Biochemist: This site on the copper chaperone CopZ from Picrophilus oshimae mixes greasy side chains with charged ones. How does an antibody cover the first kind without stranding the second?

The target: MTKMKVTLKVYGMTCDDCVLHVKKGLEQVGKNVKVSIDGNASLEIDDSIDPYKIPSLEVFSGRYKAQVREIKDE

The starting Fv: VH: QVQLKESGPGLVAPSQSLSITCTVSGFSLTDLSVHWVRQPPGKGLEWLGIIYGAGAKRYDSALMSRLSISKDNSKSQVFLKMNSLQSTDTAMYYCASAFVGMFSSLEYWGQGTLVTVSA VL: DVLMTQTPLSLPVSLGDQASISCRSSQIILDVFGYDELEWYLQKPGQSPKLLIYKASERASGVPDRFSGSGSGTDFTLKISGVEAEDLGVYYCFQGQPRSSTFGGGTQLEIK

Modelled complex:
């Protein structure tokens, strides 16, 4: 299986607990998840997953929002 | 709304390459996922591949060694290239799209362009 | 790869009848977001396909409510209540997961 590396901008994080919550949400769909308080996030997903549906995860249904910035084939 | 139109060569000889252009109007290609689909005469629909708004691509596994999808955002054009054509590649070729992030895949379709592979 | 099997291959009906078309996938197609990525398309003679249903049961814009989709997992059904002449053509199911996207073989809806 091939993988995609997806870069996101995440809005609404104001503290370290927010970062951890978002990271756990992203780990439901990907591996090697990195989330920083400045709103930058990245993860690796299986290429059977539509990266543009990541913002529809439950973790982004409330105070946190996400936007896909970049998709790299790996 | 999104409008798509395919333009292709019509008749192509076996072993040659196919190039088809999908011209998109109404929206930026960065807002769309664009798919290629073909239909051999009298047969069913066959998905070929996708190019995402951000430019990443995926291909049907059986055809991926012969397919290439690319785009030029500034010209609003998406390109399909297929190498090593055979008569079984004769088909109506469509481009189809949806907005990125939508749960529907092929909401907007071009009219299709017929490509015949014959000596 | 996912195989999509439609039945029947041909469905003769009288106008006003209910039609029912089955689509079965070789694998569960529920995505990680909690939705079945199952879509239905109609191709009328001489025309491009048109989206009818997405997410197994959601009607696309402008699609009459006589079209309804149901099912989950591997078994999906399109029902057409009160078939009209404009409904004639070939119906395709489609599994929309990236890279593995696949059409069913089609079901021709035709007049008896």
């Amino acid at each position: 299986m091939t993988k995609m590396k997806v870069t996101l901008k995440v809005y609404g994080m104001t503290c370290d607990d927010c970062v951890l919550h978002v990271k756990k949400g992203l780990e439901q769909v990907g591996k090697n998840v990195k989330v920083s308080i400045d709103g930058n996030a990245s993860l690796e997903i299986d290429d059977s997953i539509d990266p543009y549906k990541i913002p529809s995860l439950e973790v982004f249904s409330g105070r946190y929002k996400a936007q896909v910035r970049e998709i790299k084939d790996e | 709304q999104v409008q798509l139109k395919e333009s292709g060569p019509g008749l192509v000889a076996p072993s040659q390459s196919l190039s088809i252009t999908c011209t998109v109007s109404g929206f930026s290609l960065t807002d769309l996922s664009v798919h290629w689909v073909r239909q051999p005469p009298g047969k069913g629909l066959e998905w070929l591949g996708i190019i995402y708004g951000a430019g990443a691509k995926r291909y049907d596994s059986a055809l991926m060694s012969r397919l290439s999808i690319s785009k030029d955002n500034s010209k609003s054009q998406v390109f399909l290239k297929m190498n090593s054509l055979q008569s079984t590649d004769t088909a109506m070729y469509y481009c189809a799209s949806a907005f990125v992030g939508m749960f529907s895949s092929l909401e907007y379709w071009g009219q299709g362009t017929l490509v015949t592979v014959s000596a | 790869d996912v195989l999509m099997t439609q039945t029947p291959l041909s469905l003769p009906v009288s106008l006003g009848d209910q039609a029912s078309i089955s689509c079965r996938s070789s694998q569960i197609i529920l995505d990680v977001f909690g939705y079945d990525e199952l879509e239905w398309y109609l191709q009328k003679p001489g025309q491009s396909p048109k989206l009818l249903i997405y997410k197994a049961s959601e009607r696309a814009s402008g699609v009459p409510d006589r079209f309804s989709g149901s099912g989950s997992g591997t078994d999906f059904t399109l029902k057409i209540s009160g078939v009209e002449a404009e409904d004639l053509g070939v119906y395709y199911c489609f599994q929309g997961q990236p890279r593995s996207s696949t059409f069913g073989g089609g079901t021709q809806l035709e007049i008896k």

Structural biologist: Every structure and outcome here is computed rather than measured. HC and LC mark the antibody's heavy and light chains, each numbered sequentially; all other residues are the target's.

Biochemist: HC Gly53 grazes Tyr52, and LC Phe33 lies against Ile49, Lys53, Ile54 and Leu57. Do HC G53S and LC F33W improve the fit?

Structural biologist: No, predicted binding worsens, and no reliable pose emerges. Either larger side chain might crowd its surroundings.

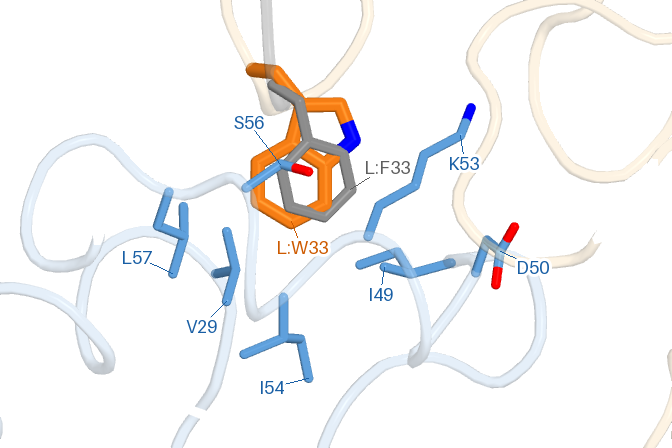
LC F33W near Ile49, Lys53, Ile54 and Leu57, with old side chains gray, new ones orange and target residues blue. In every panel, a dashed line is a polar contact in that particular model; a bond that most other predictions lack is treated as absent in the text.

Biochemist: HC Ala54 touches Ile71 and makes a backbone hydrogen bond to Tyr52. Suppose we combine HC A54G with G53L, next door?

Structural biologist: Binding would probably weaken. The placement is uncertain, so contacts can't tell us which edit hurts.

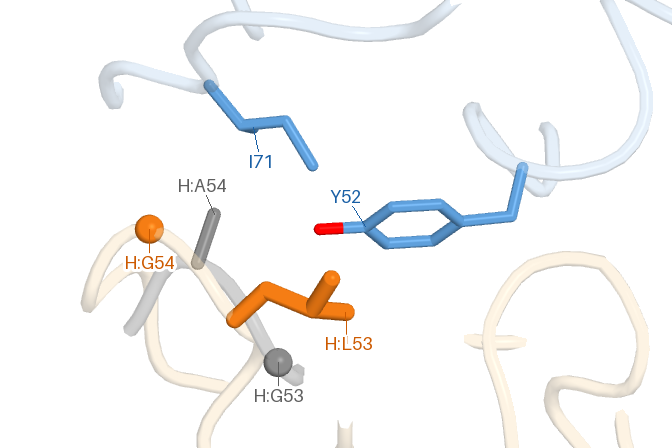
HC G53L and A54G near Tyr52 and Ile71.

Biochemist: HC Tyr52 rests on the target's Pro51 and Tyr52. Say whether HC Y52D raises binding.

Structural biologist: It lowers predicted binding, leaving no trustworthy pose. A small carboxylate is presumably a poor substitute for a ring covering nonpolar surface.

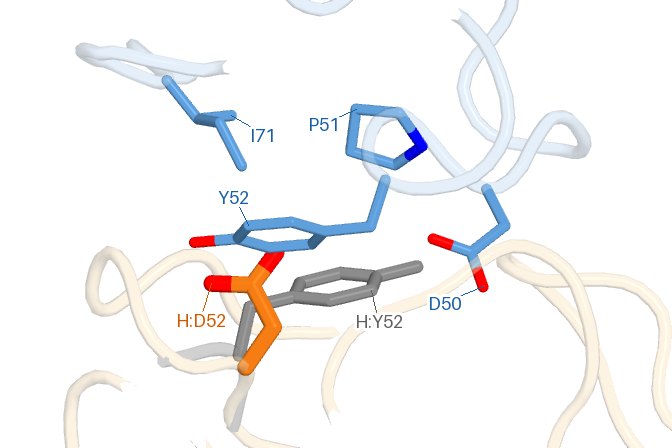
HC Y52D laid onto the earlier pose, near Pro51 and Tyr52.

Biochemist: LC Pro98 contacts Ser48, Ile49 and Asp50, while LC Arg99 pairs with Asp47. Do LC P98Y and R99K fit better?

Structural biologist: No, modelled binding worsens, without a dependable pose. Lysine keeps the charge, so I suspect the bulky tyrosine, though it isn't tested alone.

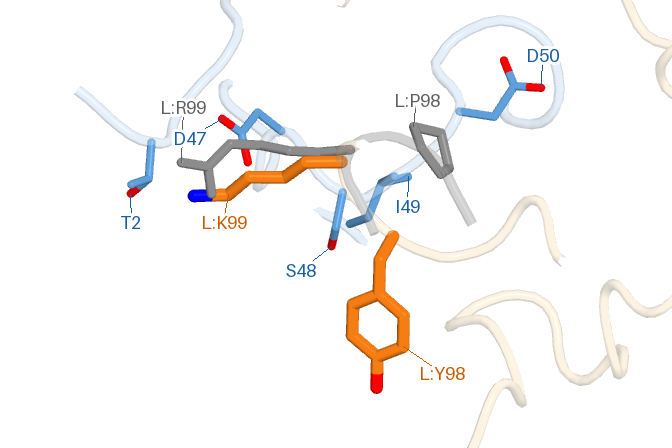
LC P98Y and R99K near Asp47, Ser48, Ile49 and Asp50.

Biochemist: HC Ala56 touches Ile71. What would HC A56R do?

Structural biologist: Probably very little, so the starting design remains the current lead. Arginine reaches Met4 and forms salt bridges with Asp47 and Asp73, but the Ile71 contact and HC Ala54's hydrogen bond are among the losses. These may cancel the gains.

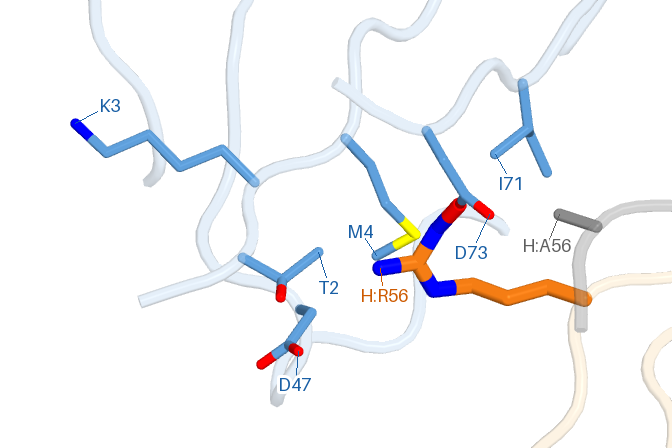
HC A56R near Met4, Asp47, Ile71 and Asp73.

Biochemist: HC Arg58 touches Met4 and pairs with Asp47 and Asp73; LC Arg99 shares Asp47. Say whether HC R58M with LC R99K raises binding.

Structural biologist: It doesn't; predicted binding is flat. Methionine loses both salt bridges but still meets Met4 and Asp47, and lysine keeps its own bridge. The charge at HC 58 seems dispensable.

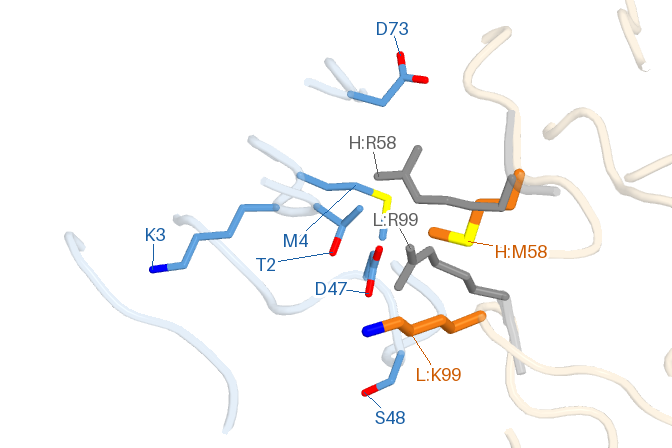
HC R58M and LC R99K near Met4, Asp47 and Asp73.

Biochemist: Back to HC Ala56, against Ile71. Does HC A56I improve complementarity?

Structural biologist: Yes, predicted binding improves, and this candidate becomes the current lead. Isoleucine contacts both Ile71 and Asp73. Fuller nonpolar packing apparently outweighs losing two salt bridges, HC Arg58 to Asp47 and LC Glu37 to Lys53.

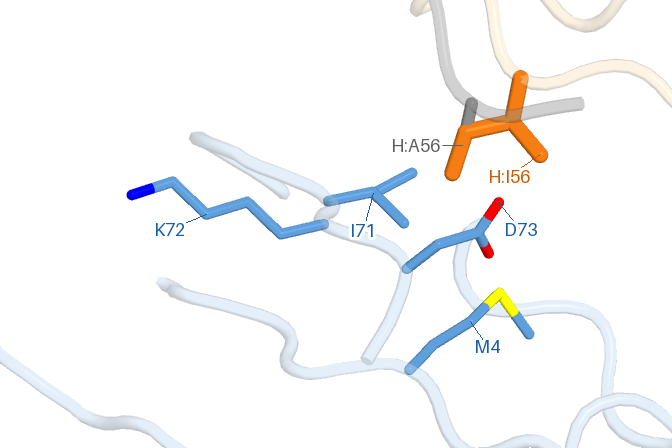
HC A56I near Ile71 and Asp73.

Biochemist: HC Ser33 has no steady contact, and HC Tyr52 now rests on just the target's Tyr52. Suppose we introduce HC S33H and Y52W?

Structural biologist: Binding would likely improve greatly, and both edits join the current lead. Histidine takes over against Tyr52, tryptophan covers Met4 and Pro51, and LC Glu37 regains Lys53. The two rings plausibly bury more nonpolar surface, but I can't divide the credit.

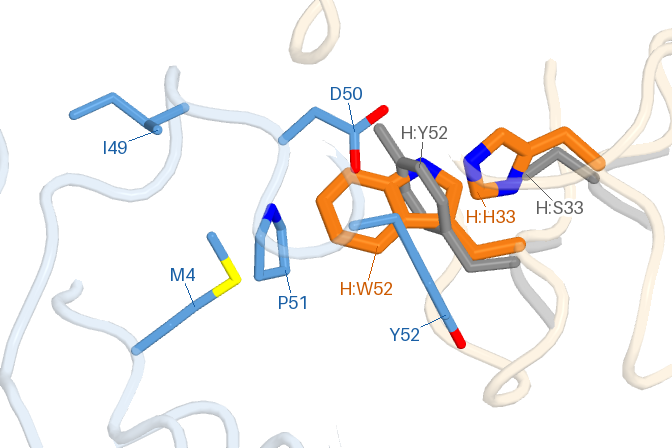
HC S33H and Y52W near Met4, Pro51 and Tyr52.

Biochemist: HC Val100 also leans on Tyr52. Say whether HC V100P raises binding.

Structural biologist: It lowers predicted binding sharply. Proline makes no lasting contact, and HC Ala54's hydrogen bond disappears, although HC Phe103 picks up Asp50 and Tyr52. Proline's constrained backbone may reshape the loop.

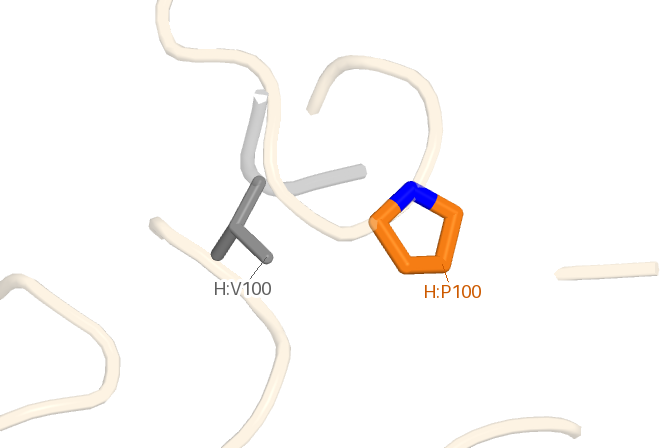
HC V100P, with the old binder laid onto the new pose and no target residue close enough to draw.

Biochemist: LC Tyr35 has no consistent target contact. Does LC Y35K improve the fit?

Structural biologist: No, computed binding is essentially unchanged. Lysine finds no partner either, which suggests a peripheral position.

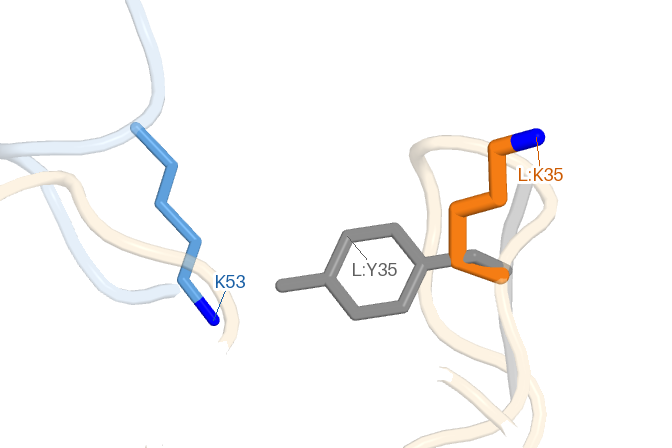
LC Y35K near Lys53.

Biochemist: HC Ala54 now offers only its backbone bond to Tyr52, and LC Asp31 has no steady contact. Suppose we make HC A54L and LC D31N?

Structural biologist: Binding would likely improve, and the current lead takes both. Leucine keeps that bond and nestles against Tyr52, Glu70 and Ile71. HC Trp52 reaches Tyr52, and HC Met102 makes a backbone hydrogen bond to Lys53, which loses LC Glu37. Leucine's packing is a tempting explanation, but asparagine could contribute despite making no stable contact.

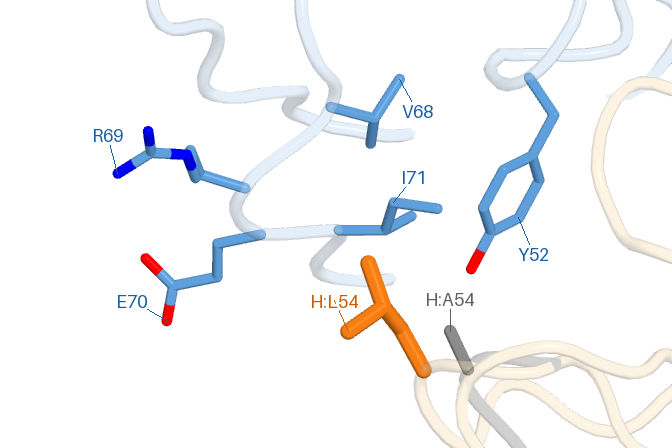
HC A54L near Tyr52, Glu70 and Ile71.

Biochemist: LC Tyr35 now brushes Lys53. Say whether LC Y35P raises binding.

Structural biologist: It doesn't; predicted binding falls. Proline stays off the target. Some contacts form elsewhere, but HC Met102's hydrogen bond and HC Trp52's hold on Tyr52 go. Since lysine is tolerated, backbone distortion seems likelier than a need for tyrosine.

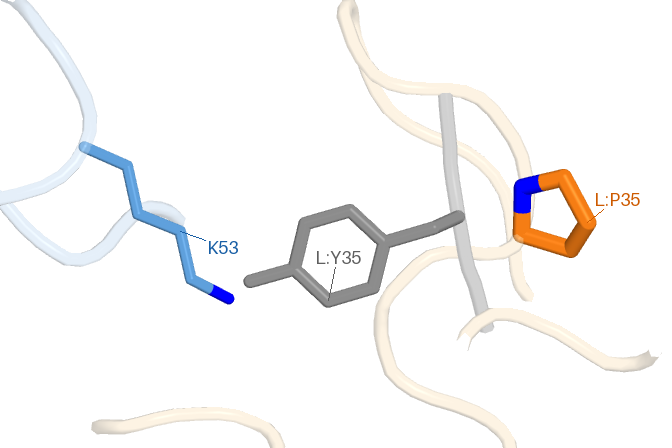
LC Y35P near Lys53.

Biochemist: HC Arg58 still pairs with Asp73. Does HC R58H improve complementarity?

Structural biologist: No, predicted binding holds about level, though the pose shifts. Histidine hydrogen-bonds to Asp47's backbone, and HC Trp52 trades Met4 and Pro51 for Asp47 and Ile49. Again the arginine looks replaceable.

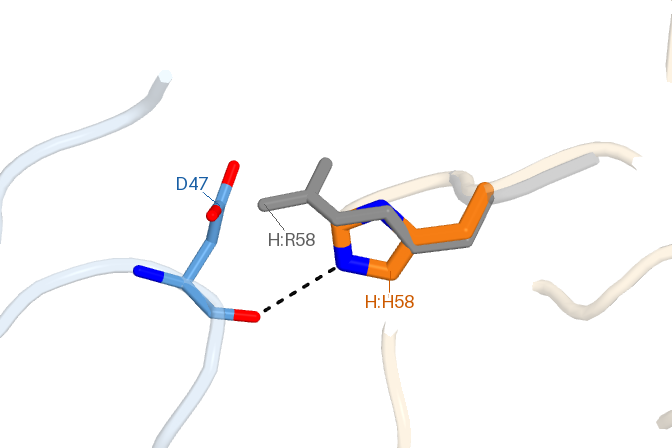
HC R58H near Asp47, with the old binder laid onto the new pose.

Biochemist: HC Gly53 only skims Tyr52. What would HC G53Y do?

Structural biologist: It would probably weaken binding severely. The new ring meets Tyr52, but HC Leu54 loses its hydrogen bond and its contact with Glu70. The loop may need glycine's compactness or flexibility, consistent with the earlier candidates carrying serine or leucine here.

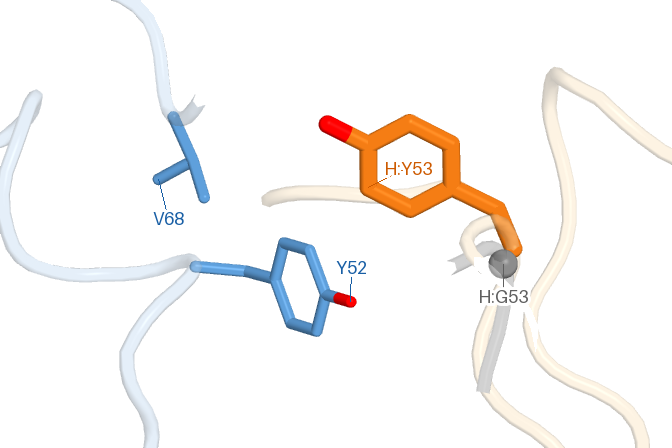
HC G53Y near Tyr52 and Val68.

Biochemist: LC Ile29 makes no steady contact. Say whether LC I29L raises binding.

Structural biologist: It does in the prediction, and it enters the current lead. Leucine stays off the target too, so contacts don't explain the gain.

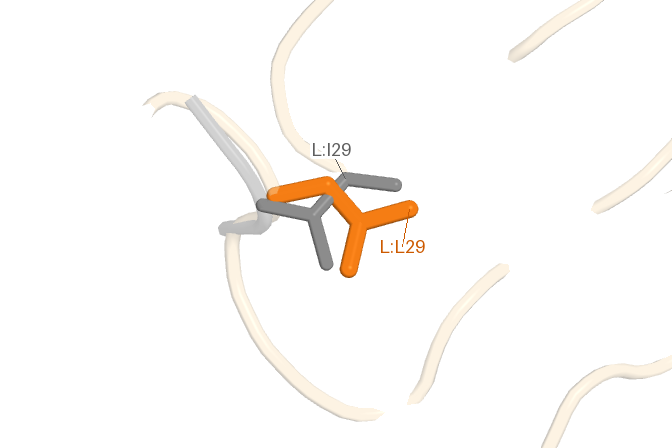
LC I29L, with no target residue close enough to draw.

Biochemist: HC Gly101 lightly touches Tyr52 and Lys53. Does HC G101R improve the fit?

Structural biologist: No, modelled binding barely moves, and the glycine stays. Arginine only grazes Lys53 and Gln67, perhaps remaining mostly in solvent, while HC Val100 gains a backbone hydrogen bond to Lys53.

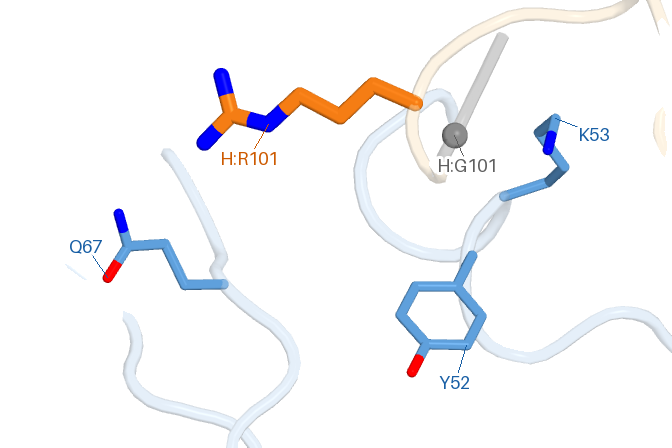
HC G101R near Tyr52, Lys53 and Gln67.

Biochemist: Which design comes out best?

Structural biologist: The one carrying HC S33H, Y52W, A54L and A56I with LC I29L and D31N. It is predicted to bind far better than the start, with a confidently modelled interface.

Its sequence: VH: QVQLKESGPGLVAPSQSLSITCTVSGFSLTDLHVHWVRQPPGKGLEWLGIIWGLGIKRYDSALMSRLSISKDNSKSQVFLKMNSLQSTDTAMYYCASAFVGMFSSLEYWGQGTLVTVSA VL: DVLMTQTPLSLPVSLGDQASISCRSSQILLNVFGYDELEWYLQKPGQSPKLLIYKASERASGVPDRFSGSGSGTDFTLKISGVEAEDLGVYYCFQGQPRSSTFGGGTQLEIK

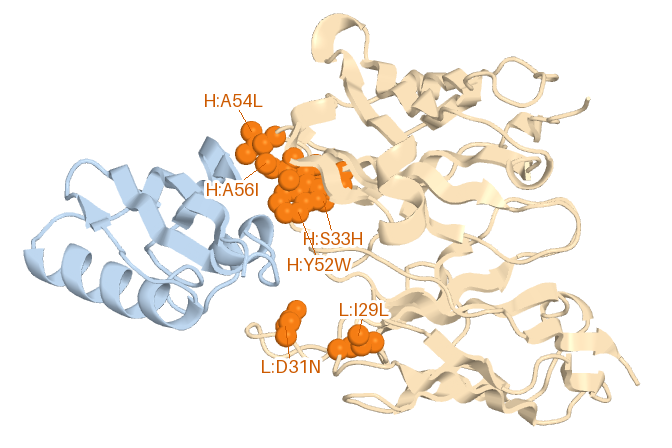
The final complex, with the target pale blue, the binder pale orange and side chains that differ from the start as orange spheres.

Biochemist: So what does this target want?

Structural biologist: The predictions favor nonpolar coverage of Met4, Pro51, Tyr52 and Ile71: a large aromatic at HC 52, a ring at HC 33, and branched aliphatic side chains at HC 54, 56 and 100. Backbone hydrogen bonds from HC 54 and 102 hold Tyr52 and Lys53. LC Phe33 covers Ile49, Ile54 and Leu57, LC Pro98 fits against Ser48 through Asp50, and a positive charge at LC 99 meets Asp47. Leucine is preferred at LC 29, for unclear reasons.

They favor keeping glycine at HC 53 and avoiding aspartate at HC 52 or proline at HC 100 and LC 35. Adding positive charge at HC 56, HC 101 or LC 35 brings no predicted gain.